# Design review: an antibody Fv against a bacteriophage protein

The target is a bacteriophage protein from Pseudomonadota.

Target sequence: MNNEKEIRWVGSSYDDILEFPAEARREAGFQLGRLQVGLDPEDWKPFDDLGPGVREVRIRDARGIYRVMYVAKFEEAIYVLHCFQKQTQATSKQDKEVTAVRYRAIVRERKAQT

Starting Fv, numbered sequentially along each chain: VH: QVQLVQSGAEVKKPGASVKVSCKGSGYIFRRGDIHWVRQAPGQRLEWIGEINPATSSAYYNQKFKGRVTLTVDISASTAYMELSSLRSEDTAVYYCAREDLSILAPVILDVWGQGTLVTVSS VL: DVVMTQSPLSLPVTPGEPASISCRSSQSSVSPRGDYGFNWYLQKPGQSPQLLIYGVSNRFSGVPDRFSGSGSGTDFTLKISRVEAEDVGVYYCMQLLNQIITFGQGTKVEIK

In silico complex, binder last:
Amino acid sequence: MNNEKEIRWVGSSYDDILEFPAEARREAGFQLGRLQVGLDPEDWKPFDDLGPGVREVRIRDARGIYRVMYVAKFEEAIYVLHCFQKQTQATSKQDKEVTAVRYRAIVRERKAQT
Amino acid sequence: QVQLVQSGAEVKKPGASVKVSCKGSGYIFRRGDIHWVRQAPGQRLEWIGEINPATSSAYYNQKFKGRVTLTVDISASTAYMELSSLRSEDTAVYYCAREDLSILAPVILDVWGQGTLVTVSS
Amino acid sequence: DVVMTQSPLSLPVTPGEPASISCRSSQSSVSPRGDYGFNWYLQKPGQSPQLLIYGVSNRFSGVPDRFSGSGSGTDFTLKISRVEAEDVGVYYCMQLLNQIITFGQGTKVEIK
């Protein structure tokens, strides 16, 4: 019996995380496993302006800096909103927009089911 | 059906090189690392390295670094392992294996090639 | 360097009896990432290896529930509750640490 909280992958996020370098991909998977059992990732940053409860898992790798945007406040699942490599020190406007759009889509979908 | 099919057995002299191929079918080839593992007669499995077909990025067991090169040809859905400066102790069956990419469980080697016997003898 | 040590190396069993295989990792400190990358494989006679258990205790698709895995840190166990003739072969533990994959020596399970 698996008591772990479900992960739901929004848009292309699953395909995107699979393209991370192996070390970054495996680290991301480990951190998501922590979320499934009610723990926080080891290194994370809030992004509430993109949606209430949105957070960023921070992953460093020899080949670059990787981020996983997620929201875990909803009872049914952890939603992985966007997975990407940072091209600059700051998270790009495009990556923020993708995250926010996907967050709002989840909220709409959840409301339609209630 | 997911398959990995390897090139045939090789007999080599000490000091030569060998290049083993591993052709994948039945899945999207760029969506799974290809691992290489060898087994000398009567010995344990020994990991050689892995390569990400999408990026050609490779990780190597330090024991083999400098003698092994992993490459891919995406258009042919084929991975290659080349081992140089062969010695008699390199005699082994060489396997390729696909990592089924599950973000929640790393290194699930769910599909293995049939193995390629490489014999190094004078 | 990580060394994986299996015990026993040879395990003759009577069909219907349980079997238990231990694997110990030489890493001196407990690491939760070591459990995450810990797997069991079976190599049947004349075949390529096949996955049985991943992440310490998760049965791979199609693996019978007579197989179970347990452990954490440096000590791991594979159990077969009732050995069947098709279970003969060499069992290997495997651990991923620091992007290096290490296999145990193997445990040969055979019908006596």
């Amino acid at each position: 019996m698996n008591n772990e909280k479900e992960i739901r992958w929004v848009g292309s996020s699953y395909d995107d995380i699979l393209e991370f370098p192996a070390e970054a991909r495996r680290e991301a998977g480990f951190q998501l496993g922590r979320l499934q059992v009610g723990l926080d990732p080891e290194d994370w940053k809030p992004f509430d302006d993109l949606g209430p409860g949105v957070r960023e898992v921070r992953i460093r790798d020899a080949r670059g800096i990787y981020r996983v945007m997620y929201v875990a406040k909803f009872e049914e699942a952890i939603y992985v909103l966007h997975c990407f490599q940072k091209q600059t020190q700051a998270t790009s406007k495009q990556d923020k927009e993708v995250t926010a759009v996907r967050y709002r889509a989840i909220v709409r979908e959840r409301k339609a089911q209630t | 059906q997911v398959q990995l099919v390897q090139s045939g057995a090789e007999v080599k002299k000490p000091g030569a090189s060998v290049k083993v191929s591993c052709k994948g079918s039945g899945y999207i080839f760029r969506r799974g690392d290809i691992h290489w593992v060898r087994q000398a007669p009567g010995q344990r499995l020994e990991w050689i390295g892995e390569i990400n077909p999408a990026t050609s990025s490779a990780y190597y067991n330090q024991k083999f670094k400098g003698r092994v090169t992993l490459t891919v040809d995406i258009s042919a859905s084929t991975a290659y392992m080349e081992l140089s400066s062969l010695r008699s102790e390199d005699t082994a069956v060489y396997y390729c294996a696909r990592e089924d990419l599950s973000i929640l469980a790393p290194v699930i080697l769910d599909v293995w090639g049939q193995g390629t016997l490489v014999t190094v003898s004078s | 360097d990580v060394v994986m040590t299996q015990s026993p190396l040879s395990l003759p069993v009577t069909p219907g009896e349980p079997a238990s295989i231990s694997c110990r990792s030489s890493q001196s400190s407990v690491s939760p990432r070591g459990d995450y990358g810990f797997n069991w494989y079976l190599q049947k006679p004349g075949q390529s290896p096949q996955l049985l258990i991943y992440g310490v205790s998760n049965r791979f698709s199609g693996v019978p529930d007579r197989f179970s895995g347990s452990g954490s840190g440096t000590d791991f166990t594979l159990k077969i509750s009732r050995v069947e003739a098709e279970d003969v072969g060499v069992y290997y533990c495997m651990q991923l640490l620091n992007q290096i994959i290490t296999f145990g020596q193997g445990t040969k399970v055979e019908i006596k």

All structures and binding effects described here are computed, and none has been measured.

## The third loops and the flanking contacts

Trial 1 makes heavy-chain L104Q/light-chain L96N. The first leucine rests against target I7 and Q36, the second against target R26. Predicted binding is far weaker than for the starting design. No reliable pose emerges, so the cost of making two hydrophobic contacts polar can only be inferred.

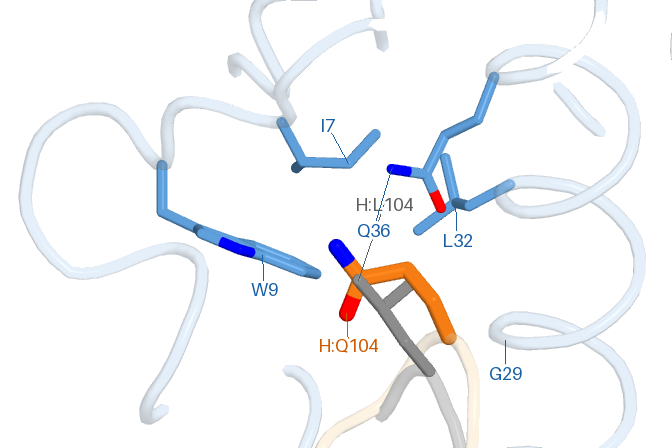
Heavy-chain L104Q near target I7 and Q36, with the old side chain gray, the new one orange and target residues blue. Throughout, dashed lines are the polar contacts of just the one model drawn; only those that persist from model to model count as bonds in the text.

Trial 2, heavy-chain R30K/light-chain R33Y, replaces two arginines. R30 forms a salt bridge with target E19, while R33 pairs with target E27 and E42 and touches F30. The variant ranks worse. The lysine only grazes target D15 and L18, and the tyrosine lies against target E27 and F30. The lost charge pairs may be responsible, though neither change is tested alone.

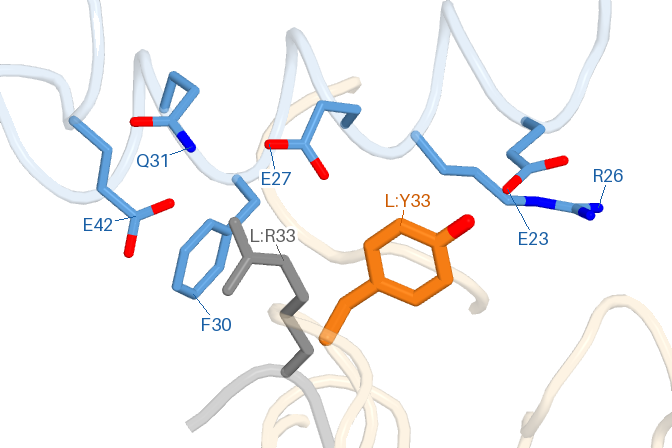
Light-chain R33Y near target E27, F30 and E42.

In trial 3, heavy-chain R30F/Y59T alters the partner of target E19 and a tyrosine that touches target A22 and hydrogen-bonds to R63. The pair is expected to reduce affinity sharply. Phenylalanine reaches target L18, but threonine finds no lasting contact, and heavy-chain R31 loses its bridge to target D15. The new packing probably cannot repay these losses.

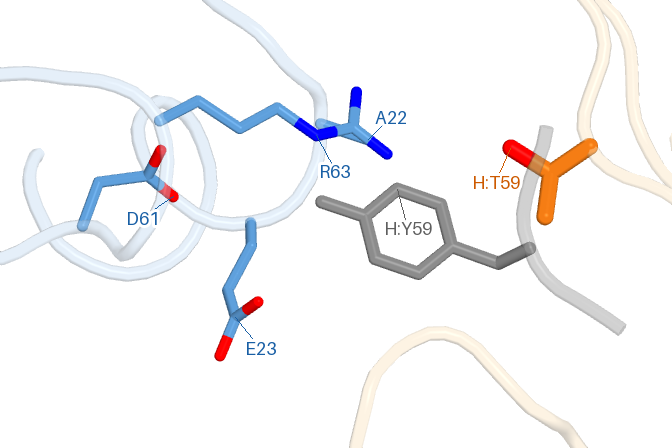
Heavy-chain Y59T near target A22 and R63.

Trial 4 tries light-chain R33Y/Q99Y. The arginine engages target E27, F30 and E42, and the glutamine touches target E23 and hydrogen-bonds to R26. This design is predicted to bind far more weakly. Its placement is too uncertain for contacts to explain why.

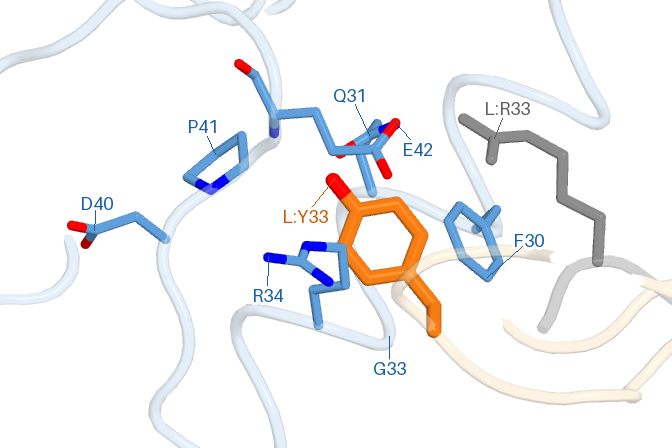
Light-chain R33Y, overlaid on the earlier design's pose, near target F30 and E42.

Trial 5 is heavy-chain E99W/light-chain Q99E. The original glutamate bridges target R25 and R26, and the glutamine contacts target E23 and R26. The changes are predicted to be very harmful, and they yield no dependable pose. Plausibly, a bulky neutral ring suits the two arginines poorly, and an acid on the other chain is no substitute.

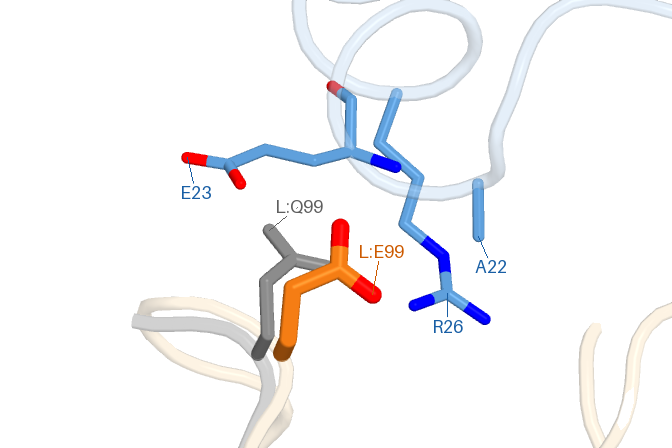
Light-chain Q99E, overlaid on the earlier design's pose, near target E23 and R26.

## The CDR-H3 tip and the light-chain edge

Trial 6 combines heavy-chain I103R/light-chain R33Y. I103 sits against target W9, I17 and R25, and R33 against target E27, F30 and E42. The variant is predicted to bind far more tightly and becomes the running best, carrying both changes forward.

Heavy-chain R103 now forms a salt bridge with target E4, while its neighbor L104 leaves target I7 for I17, R25 and G29. Light-chain Y33 lies on target E27 and F30, though light-chain Y36 loses its hydrogen bond to the target R26 backbone. The heavy-chain loop seems to gain a charge pair while leucine covers the patch that isoleucine vacates. Each change's share remains unresolved.

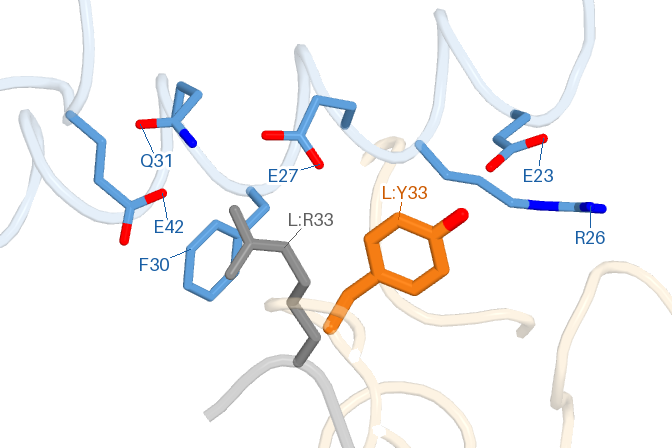
Light-chain R33Y among target R26, E27, F30 and E42.

Trial 7 makes heavy-chain R103K/L104I, at the bridge to target E4 and the leucine covering target W9, I17, R25 and G29. It ranks far worse than the running best. Lysine holds no steady partner, and isoleucine meets target I7, W9, G29 and L32. Charge and hydrophobicity are preserved, which suggests that reach or shape matters here.

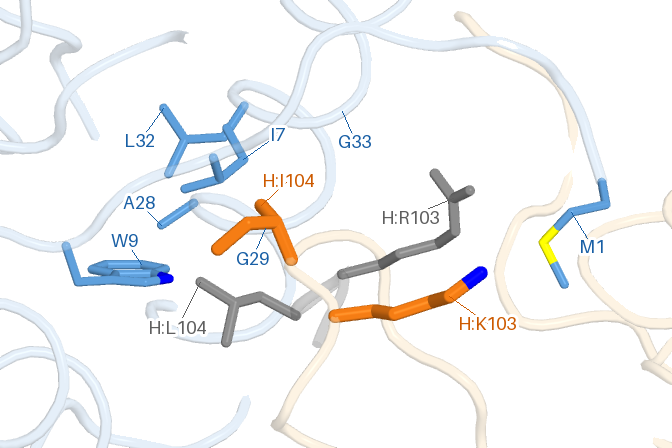
Heavy-chain R103K/L104I near target I7, W9 and L32, with the old binder overlaid on the new pose.

Trial 8, heavy-chain L104F/A105G, changes the same leucine and an alanine touching target G29 and F30. Predicted binding is much weaker. The ring contacts target W9, Y14, I17, L18 and R25, while glycine only skims the surface. Poorer packing around target G29, or a more flexible loop, may outweigh the ring's broad contact.

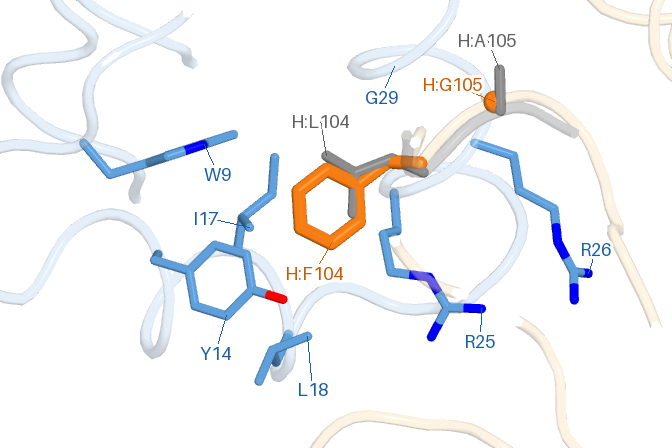
Heavy-chain L104F/A105G near target W9, Y14, R25 and G29.

Trial 9 introduces heavy-chain E99Y/light-chain P32E, replacing the acid paired with target R25 and R26 and a proline resting on target F30. The design ranks far worse and cannot be placed with confidence. As in trial 5, trading that acid for a ring is a likely cause, although the accompanying change may contribute.

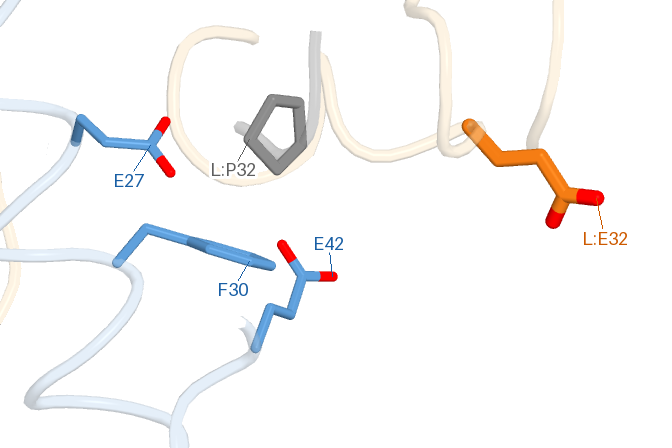
Light-chain P32E, overlaid on the earlier design's pose, near target E27, F30 and E42.

In trial 10, heavy-chain S102F/light-chain Q99Y enlarges a serine that brushes target Y14 and the glutamine contacting target E23 and R26. This is expected to reduce affinity greatly. Phenylalanine meets target W9 and Y14, and tyrosine reaches target P21, A22, E23, D61 and R63. However, the pose shifts, breaking the bonds from heavy-chain R31 to target D15 and from heavy-chain L101 to target Y14. The rings apparently gain contacts at the expense of more useful ones.

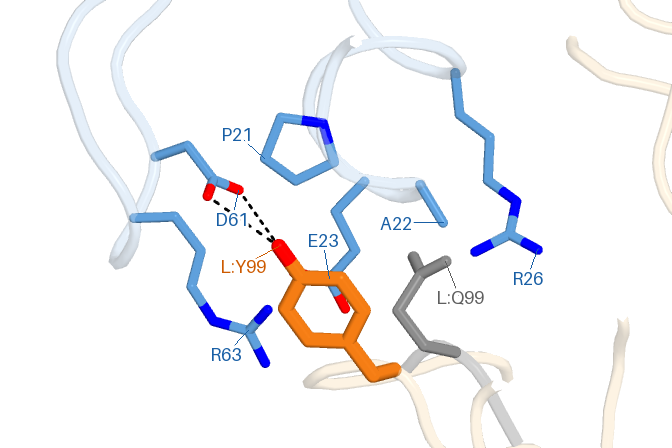
Light-chain Q99Y near target E23, R26, D61 and R63.

## The face around target Y14, D15 and L18

Trial 11 makes heavy-chain R31K/E99D. R31 bridges target D15 and touches Y14 and L18, while the binder's E99 pairs with target R25 and R26. The variant is predicted to bind much more weakly. In a shifted pose, lysine keeps only target Y14, aspartate keeps only target R26, and the bridge to target E4 disappears. The shorter side chains probably cannot span the same network.

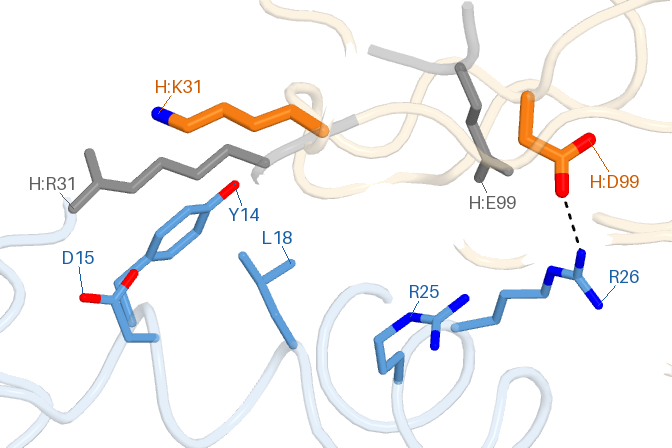
Heavy-chain R31K/E99D near target D15, R25 and R26.

Trial 12 is heavy-chain R30N/S102I. In the running best, the arginine pairs with target D15 and the serine lightly touches target Y14. The combination is predicted to be strongly harmful. Asparagine scarcely reaches target L18 and isoleucine only brushes target Y14, so a salt bridge seems to be lost for little return.

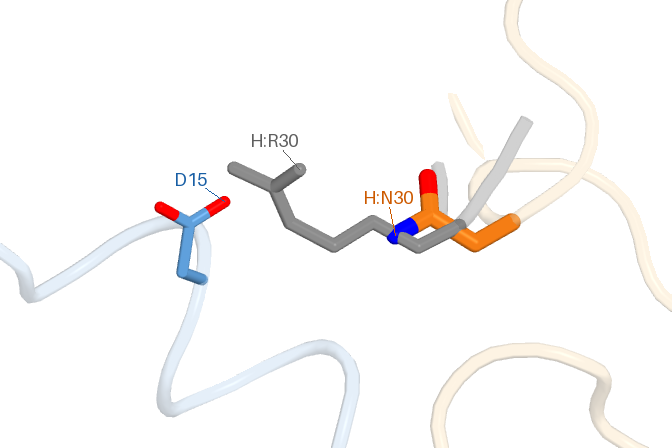
Heavy-chain R30N beside target D15.

Trial 13 tests heavy-chain L101W/light-chain Y33F. The leucine nestles against target L18 and R25 and makes a backbone hydrogen bond to Y14, while the tyrosine touches target E27 and F30. It ranks far worse, without a trustworthy pose. Tryptophan may be too large for the site, but the lost hydroxyl could also matter.

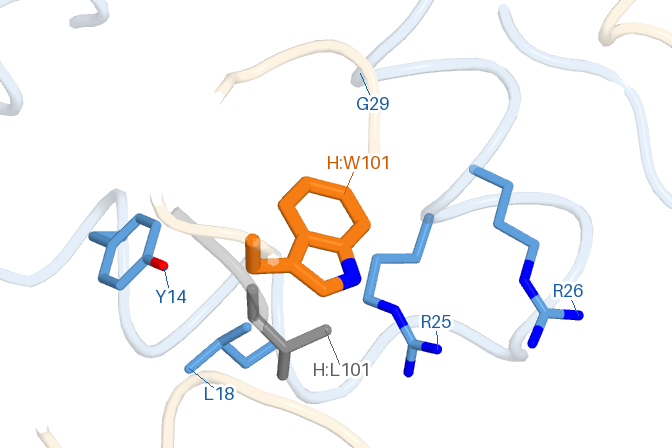
Heavy-chain L101W near target Y14, L18 and R25.

## CDR-H2 and the target's helices

Trial 14 makes heavy-chain S57E/light-chain D35G, at positions with no consistent target contact. Predicted binding is stronger, and both changes join the running best. Glutamate lies against target R63 and forms a salt bridge with it, and heavy-chain Y59 gains a hydrogen bond to the target A22 backbone. The added charge pair is a plausible reason, although the glycine, which makes no steady contact, could act through loop shape.

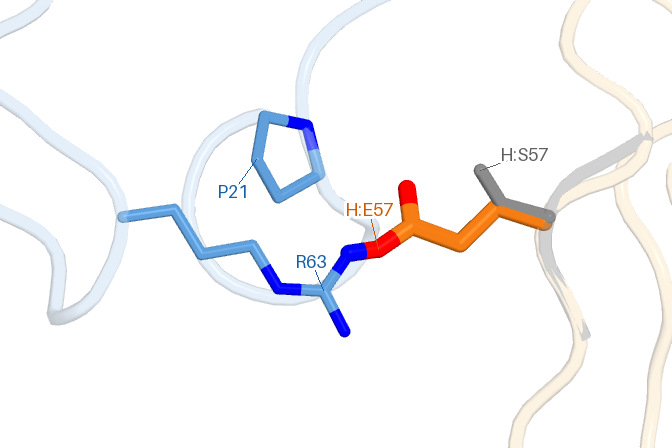
Heavy-chain S57E near target P21 and R63.

Trial 15 is heavy-chain R31I/light-chain Y36Q. The arginine contacts target Y14, D15 and L18, and the tyrosine lies along target R26 and E27, hydrogen-bonding to the latter. The design ranks worse than the running best. Isoleucine retains only target L18 and glutamine falls out of contact, so both sites probably give up useful interactions.

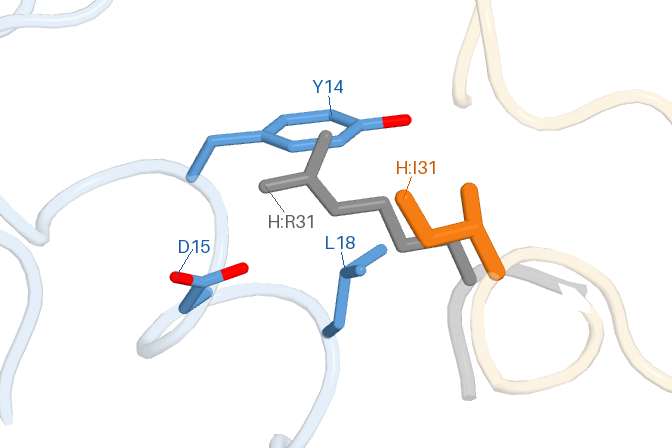
Heavy-chain R31I near target Y14, D15 and L18.

In trial 16, heavy-chain E50A/L101F replaces an acid paired with target R26 and the leucine on target L18 and R25. The pair is expected to reduce affinity. Alanine has no steady partner, while phenylalanine keeps the leucine's contacts and adds packing on target Y14, I17 and G29. Heavy-chain D33 picks up target R26, but heavy-chain R30 and R31 lose bridges to target E19 and D15, respectively. The disturbed charge network likely outweighs the extra packing.

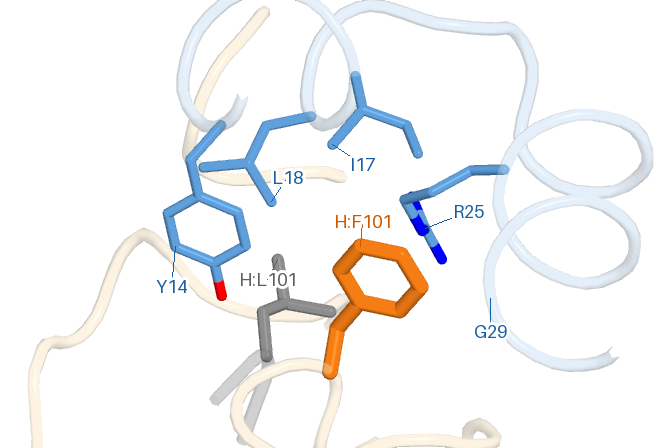
Heavy-chain L101F near target Y14, I17, L18 and R25.

Trial 17 makes heavy-chain T55H/L101D, changing a threonine against target E19 and the same leucine. Predicted binding is far weaker. Histidine still touches target E19, while aspartate keeps the backbone bond but loses the packing on target L18 and R25. Despite the nearby arginine, this position appears to suit a hydrophobic side chain.

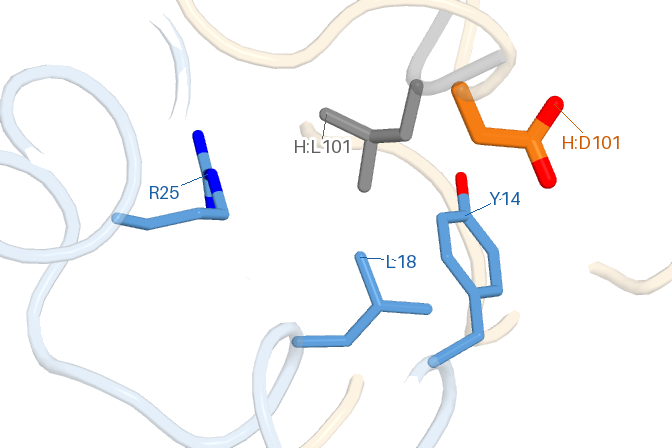
Heavy-chain L101D near target Y14, L18 and R25.

## The whole interface

The best design overall comes from trial 14. It carries heavy-chain S57E/I103R and light-chain R33Y/D35G, and is predicted to bind far more tightly than the start.

Final sequence: VH: QVQLVQSGAEVKKPGASVKVSCKGSGYIFRRGDIHWVRQAPGQRLEWIGEINPATSEAYYNQKFKGRVTLTVDISASTAYMELSSLRSEDTAVYYCAREDLSRLAPVILDVWGQGTLVTVSS VL: DVVMTQSPLSLPVTPGEPASISCRSSQSSVSPYGGYGFNWYLQKPGQSPQLLIYGVSNRFSGVPDRFSGSGSGTDFTLKISRVEAEDVGVYYCMQLLNQIITFGQGTKVEIK

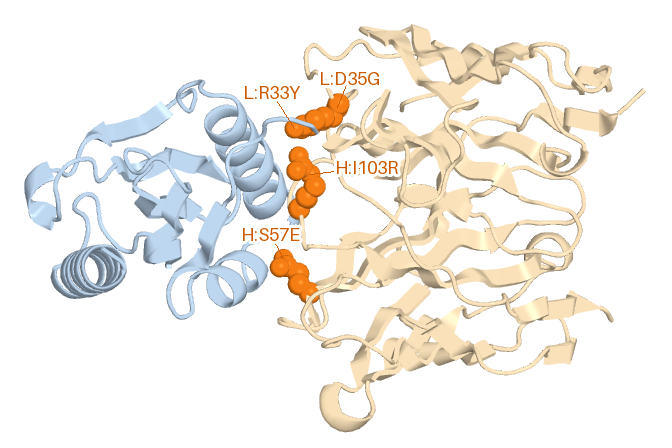
The final complex, with the target pale blue, the binder pale orange and side chains that differ from the start as orange spheres.

The predictions favor matched charges around closely fitted hydrophobic contacts, though every change was tested in a pair, so single-position preferences are inferences. Target R25 and R26 call for acids, supplied by heavy-chain D33, E50 and E99, and target R63 accepts another at heavy-chain 57. Target D15, E19 and E4 are best served by the arginines at heavy-chain 30, 31 and 103.

Leucines at heavy-chain 101 and 104 suit the patch around target W9, I17 and L18, and heavy-chain Y59 holds target A22. Light-chain P32 and Y33 cover target F30, while light-chain Y36, L96 and Q99 surround target R26.

The predictions argue against shortening the charged heavy-chain side chains, even with charge preserved, and against aromatic or polar replacements for the two heavy-chain leucines. They also disfavor rings at position 99 of either chain, and extra packing that costs existing salt bridges.